# Varying a minibinder against a DUF3237 protein

Our target was a DUF3237 domain-containing protein from Alphaproteobacteria. Its binding site was a largely hydrophobic stretch of β-strands, bordered by loops and a small helical patch, and an 81-residue minibinder laid two helices across it.

Target sequence: MTDSFAAPEPGFAPAFRMTPLRAAPVNVGEIATGGRRSYVSVGGGTFEGEGLEGRLVGGGEMHLLRADGVTVVEASYYVAFSDGSFARCFGNGYRTSAPDFAGLRLALLFEAAEESSVAHLARLAFVAEQAEGGPVLNIERIV

Starting binder: GLEYELGGFRVRVKRDNPDAYKLLRISYAIYKVLSEPFSPDKPRDRDYRRQAQLYAIEPLRILARDGGLDFDEYFEVEELS

Predicted starting complex, target first:
């Protein structure tokens, strides 16, 4: 028996709060491979945490509503930080109306230029939740 | 080393490296948080393997690249029958 069975599991620490301003959906409708496709652009909102302040300046969410009621989500959010640096925050997840959770869950990663003040974000990983009807996507760093 | 079963794939660290172990544990945490609605027990989840790739394997590839690890050198992905 080895100490590896007792090794700490990853934890979650609060990192960022995002308040996306979502436009009205572009409804593509039912697609041949199944599900109902829509797109929601995000051209504004706030993005802050880890000593950083920023605003969303572009991006969006691709939604696919499945027959079982789960919506598959692919998201990309572009952040302009107050110091003039930019990052892309992107990932995949789902939206659901289940009794134990109603809302959006995403796994998120960052892209940032290697020379930027936020280049370190590209080496971190995050999970995020936005409760149904709530304005804030709460983003936690996996530690 | 460390390995996990991720949605019909077995992913393991094949070369000792503390960062590789950390990244695989992160990949598993992402999978566990996001995989519940896509359980292999649900008859309608025809893209079960696709979900493992989206939620765990692709983030692992990205994090390895951005952390300076050659993915194929440190990780093995085996498709389970």

All structures and binding effects here were computed rather than measured.

At the start, the binder's first helix set I26, A29, I30, V33 and L34 against a surface including target F12, A107, V127 and I142. Its second helix ran from target R66 and D68, past N92 and L109, to A122 and R123. Each variant was made from, and compared with, the best design up to that point, the current lead.

## E58K

Predicted binding after E58K remained comparable. Binder E58, on the second helix, had no lasting contact with the target, and lysine only grazed target N92. Reversing the charge brought no evident benefit, so the starting design stayed the lead.

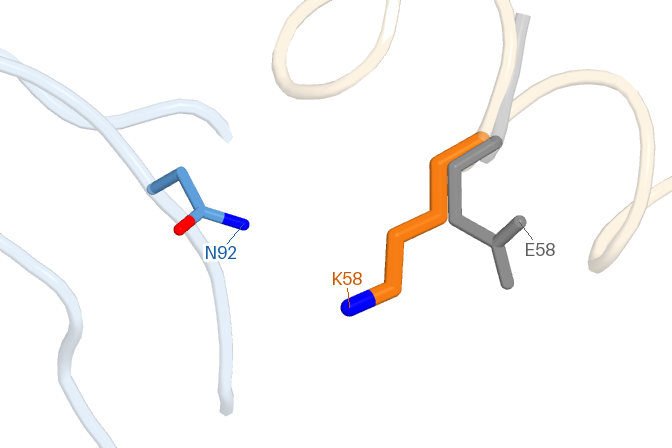
E58K beside target N92, with the old side chain in gray, the new one in orange and the target's residues in blue. The close-ups each come from a single predicted structure, whose polar contacts are dashed; the discussion ignores those that don't recur across predictions.

## R25V, E36D and L63F

Next came R25V, E36D and L63F together, and the computed outcome was a steep decline. In the lead, R25 brushed the target's N-terminal loop, E36 sat near the like charge of target D100, and L63 rested on target L109. The variant could not be placed reliably on the target. A bulky ring at position 63 may have crowded the interface, but none of the changes was tested alone.

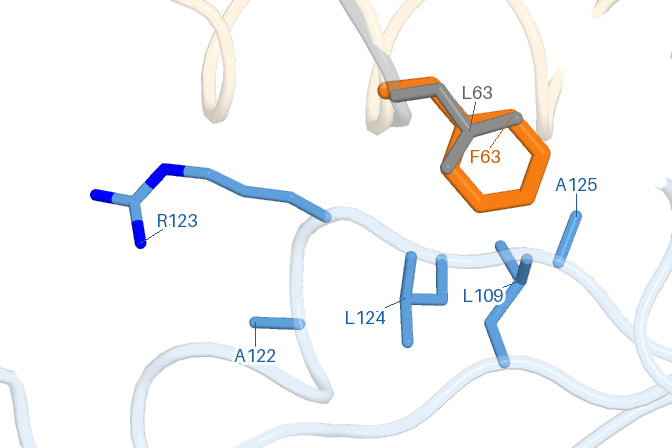
L63F, laid onto the earlier design's pose, with target L109, A122, R123, L124 and A125.

## D66N

With D66N, the binder was predicted to bind better. Late in the second helix, D66 had leaned on target A122 and formed a backbone hydrogen bond with target R123. Asparagine stayed against A122 and hydrogen-bonded to its backbone. An amide can donate a hydrogen bond where a carboxylate cannot, which plausibly explained the gain. This variant became the current lead.

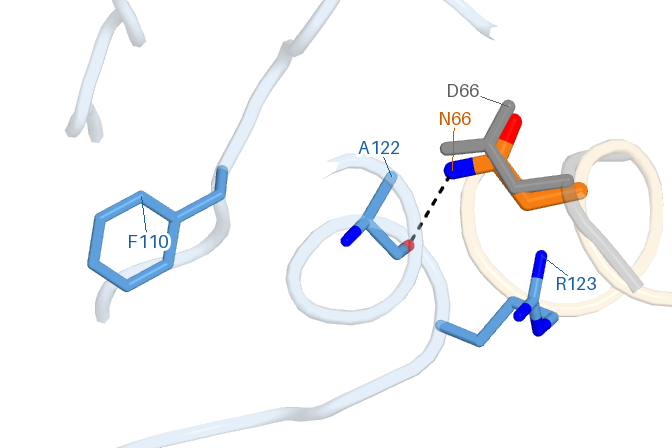
D66N with target F110, A122 and R123.

## G67Y

G67Y gave essentially no change in modelled binding. Glycine had made no stable contact, whereas tyrosine lay against target R123 and hydrogen-bonded to its backbone. Meanwhile, binder P37, F38 and L63 lost contact with target V70, V72 and A125, respectively, perhaps cancelling the benefit. The change was not kept.

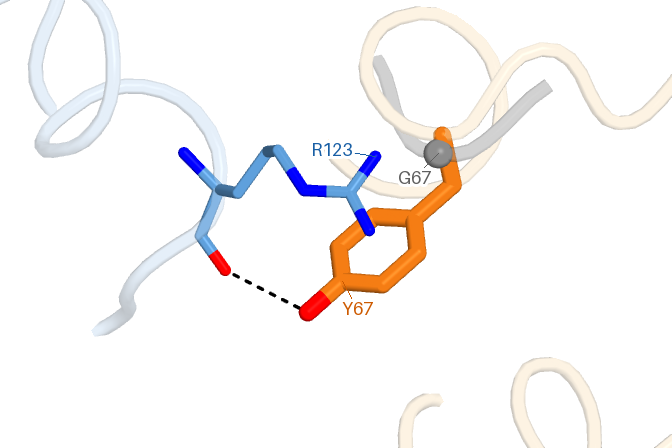
G67Y with target R123.

## L54Q

Predicted binding improved after L54Q. Leucine, on the second helix, had touched target N92, while glutamine found no steady partner. The binder shifted, bringing I26 onto target A125, Y28 onto target P10 and A29 onto target F12. Binder E36 also moved away from target D100, although L34 and P37 gave up some packing.

The gain therefore seemed to come from a reseated first helix more than from glutamine itself. L54Q joined D66N in the current lead.

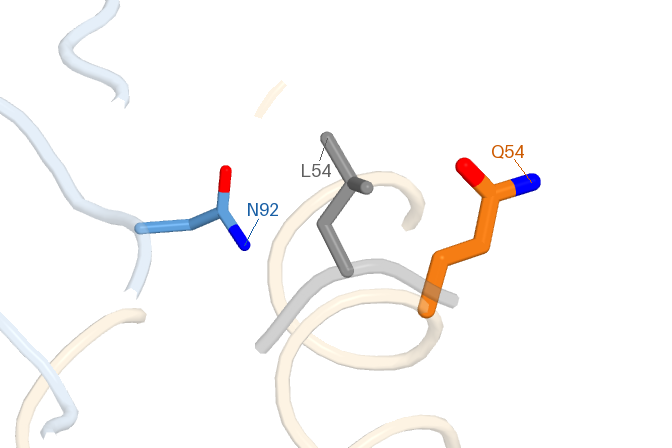
L54Q with target N92.

## G67Y in the Q54 background

G67Y was then made in the new lead, and the computed outcome was a decline. Tyrosine again engaged target R123, where glycine offered nothing steady, but the binder moved. Although P37 gained target Y94, I26 left target A125, A29 left target F12, and V33 lost its backbone hydrogen bond to target R105. The local gain apparently cost too much along the first helix.

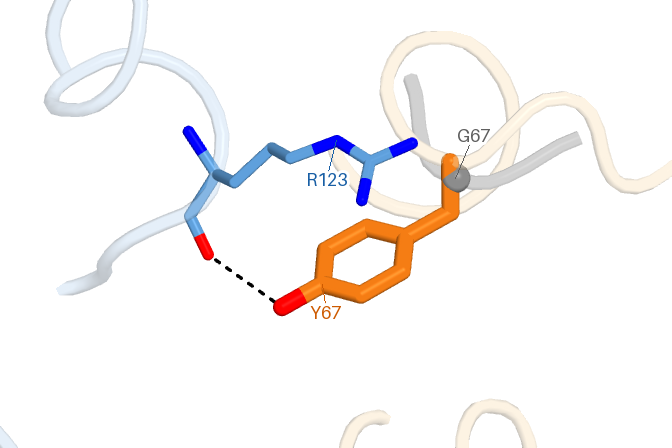
G67Y in the Q54 background, with target R123.

## V33F, R44K and Y48Q

With V33F, R44K and Y48Q, the binder was expected to bind worse. Phenylalanine at 33 lay against target R105 and V127 but lacked valine's contact with target F12 and its backbone hydrogen bond. On the second helix, lysine did not retain the salt bridge from R44 to target D68.

Y48 had spread across target R66, D68, V70 and Y94, with hydrogen bonds to D68 and Y94, and glutamine kept none of this. Any of these losses could have mattered.

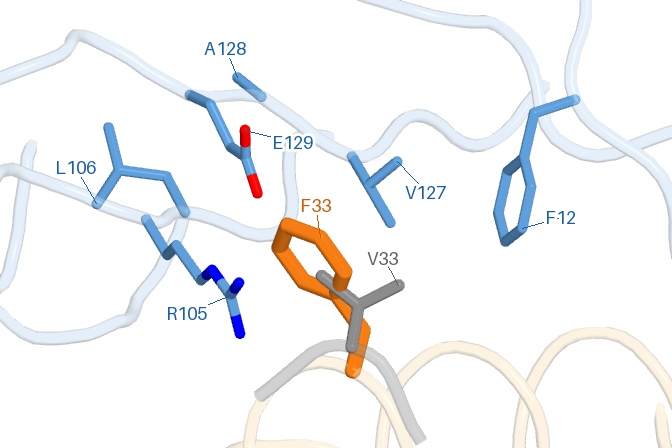
V33F with target F12, R105, L106, V127, A128 and E129.

## Y21V

Y21V made no real difference to predicted binding. Neither residue at this first-helix position held onto the target, which probably explained the tolerance. A backbone hydrogen bond that the lead made between N66 and target R123 disappeared without evident cost. The lead stayed as it was.

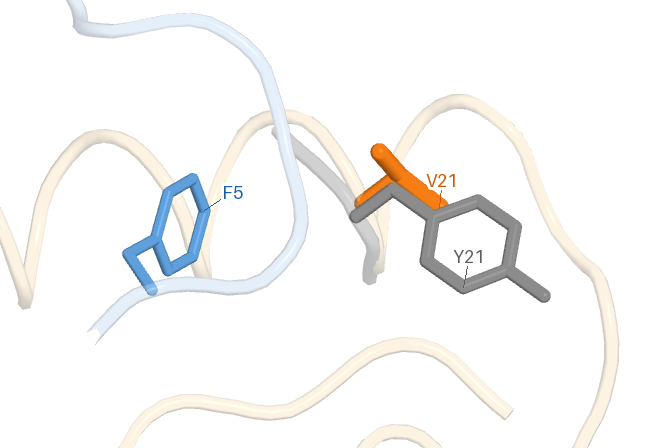
Y21V with target F5.

## Y21R

Modelled binding after Y21R also remained comparable. Arginine found no regular partner either, although binder R25 settled onto target P10. Position 21 thus accepted aromatic, branched and charged side chains about equally, and tyrosine was retained.

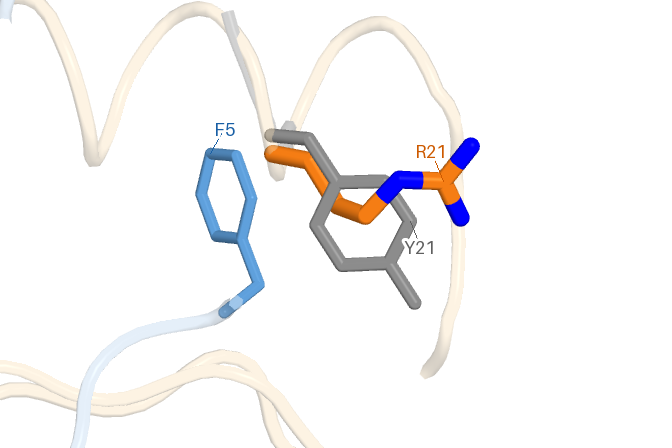
Y21R with target F5.

## E58K in the Q54 and N66 background

E58K was applied to the current lead, and the predicted outcome was a large decline. As before, lysine merely grazed target N92, where glutamate had no steady contact. This time the binder shifted, and I26, Y28 and A29 lost the contacts that had arrived with L54Q. New packing by binder Y4, L34 and Y55 evidently did not compensate, so a once-neutral change looked costly in this setting.

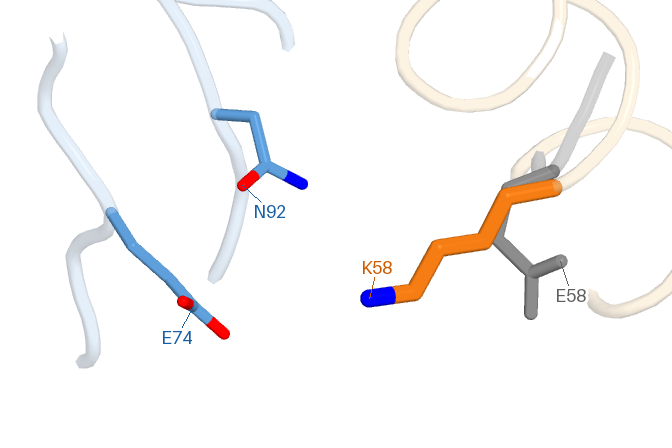
E58K with target E74 and N92.

## Q51Y

Given Q51Y, the binder was predicted to bind less well. Q51, on the second helix, had both rested on target Y94 and hydrogen-bonded to it. Tyrosine bonded to target R66 instead. The binder moved, losing those same first-helix contacts and returning E36 to the vicinity of target D100. The slimmer amide probably suited the space beside Y94 better.

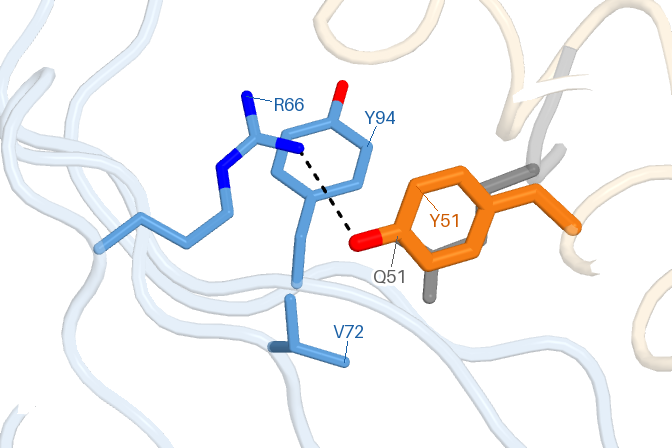
Q51Y with target R66, V72 and Y94.

## V33A

V33A gave a weaker predicted binder. Valine had fitted against target F12 and V127, with a backbone hydrogen bond to target R105, while alanine scarcely reached any of them. The binder shifted, and I26, Y28 and A29 again lost packing. Valine's branched side chain seemed to fill a hydrophobic space that a methyl group could not.

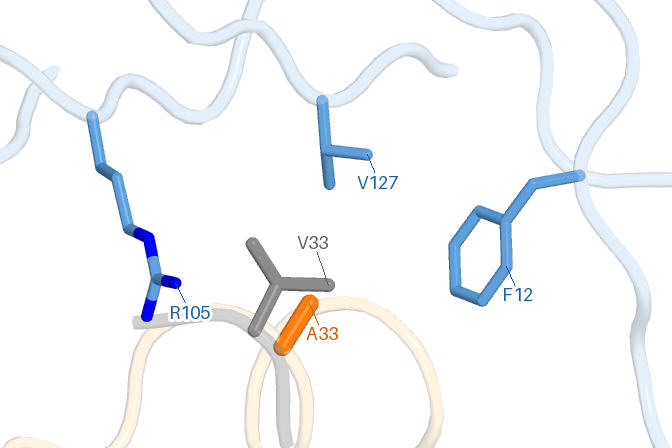
V33A with target F12, R105 and V127.

## R44E, P59W and I62L

Computed binding deteriorated after R44E, P59W and I62L, all on the second helix. Glutamate at 44 could not keep the salt bridge to target D68. Tryptophan extended proline's contact with target L109 to G91, A107 and L108, while leucine at 62 kept target L109 but lost F90. Broader packing at 59 did not rescue the combination, and its own effect remained unknown.

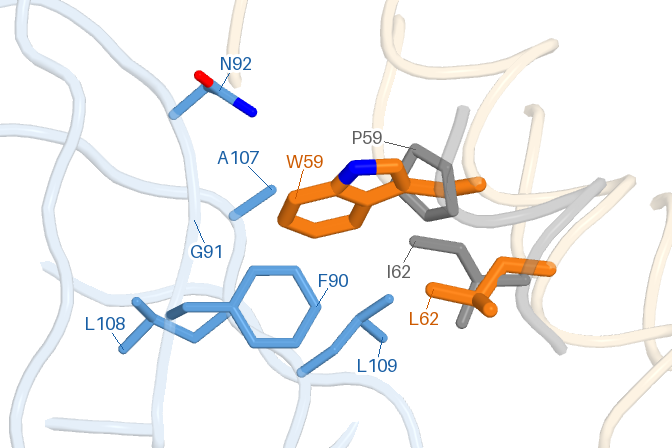
P59W and I62L with target F90, G91, N92, A107, L108 and L109.

## L34S

The next change was L34S, and the modelled outcome was a sharp decline. Leucine, on the first helix, had nestled against target G93, Y94, R105 and L106. Serine only skimmed target N92 and A107. The binder shifted, with I26, I30 and V33 losing target A125, I142 and F12, respectively. A small polar group probably could not replace a central hydrophobic anchor.

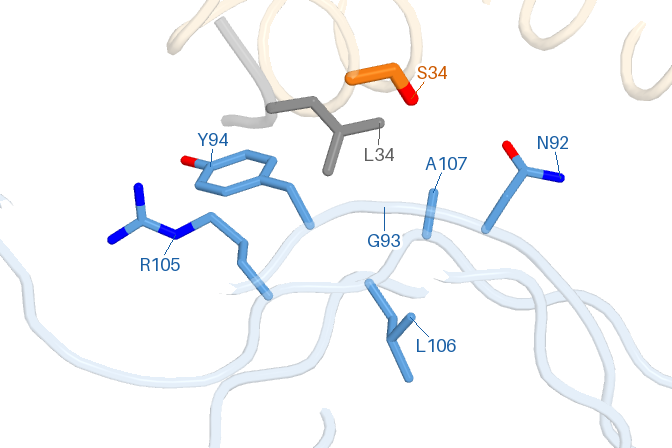
L34S with target N92, G93, Y94, R105, L106 and A107.

## Y4A, Q51M and N66L

With Y4A, Q51M and N66L, the binder was expected to bind worse. Position 4, on the binder's first strand, had no settled contact before or after. Methionine at 51 traded the hydrogen bond and packing with target Y94 for contact with target V72. Leucine at 66 touched target A122 and R123 without asparagine's hydrogen bonds. Losing polar interactions was a plausible cause, though the individual effects could not be separated.

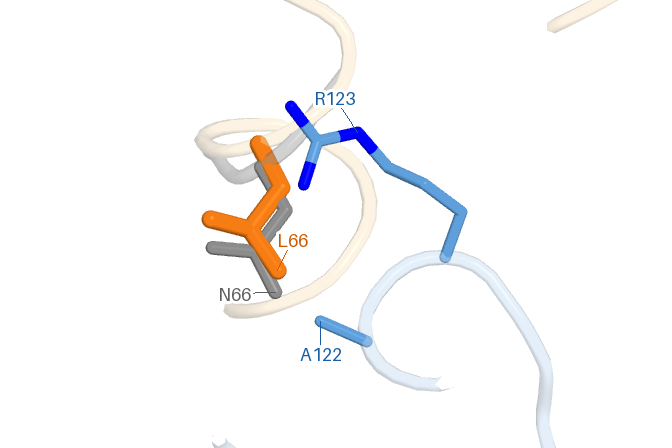
N66L with target A122 and R123.

## L6G, E58K and G67Y

L6G, E58K and G67Y together gave a better predicted binder. None of the old residues had a steady target contact. Now G6, on the first strand, lightly touched target D3, K58 grazed target E74 and N92, and Y67 lay against target R123 and hydrogen-bonded to its backbone. Binder Y55 also gained target V72.

Remember that E58K and G67Y had each weakened this same lead's predicted binding. Here the first-helix contacts survived, perhaps letting tyrosine add its grip without the earlier cost. The contacts did not explain why, and L6G was never tested alone. All three changes were kept.

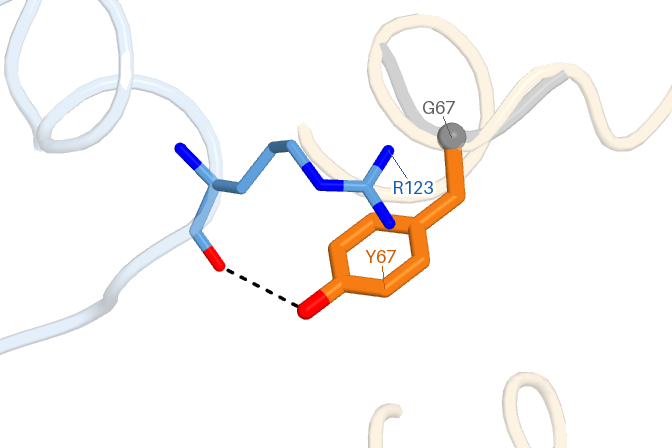
G67Y, made alongside L6G and E58K, with target R123.

## L6G, L54Q, E58K, D66N and G67Y together

That variant was the best overall, and with these five changes it was predicted to bind far better than the start.

Final binder: GLEYEGGGFRVRVKRDNPDAYKLLRISYAIYKVLSEPFSPDKPRDRDYRRQAQQYAIKPLRILARNYGLDFDEYFEVEELS

Its interface was modelled with confidence. Beyond the helical contacts with the strands, it engaged the target's N-terminal loop: binder L2, Y4, R25 and Y28 gathered around target F5, while Y31 and R49 made polar contacts with target D3.

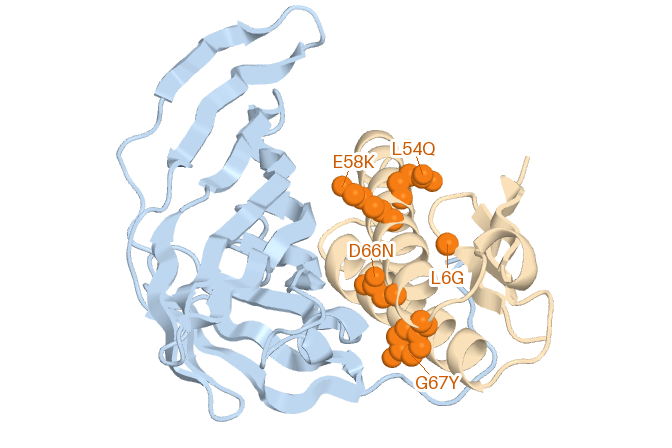
The whole final complex, with the target in pale blue, the binder in pale orange and side chains that differ from the start as orange spheres.

So what does this target want? On the binder's first helix, the predictions favored a hydrophobic face, with leucine at 34 and medium-sized valine at 33, supported by I26, Y28, A29 and I30. On the second, they favored hydrogen-bonding amides at 51 and 66, and glutamine over leucine at 54. R44 and Y48 near target D68, and I62 against target F90 and L109, also appeared useful, though they were only varied in combinations.

The predictions argued against shrinking 33 or 34, putting tyrosine at 51, or buying a local contact at the expense of the first helix's fit. They favored K58 and Y67 only together with G6, so each change is best judged in the design that will carry it.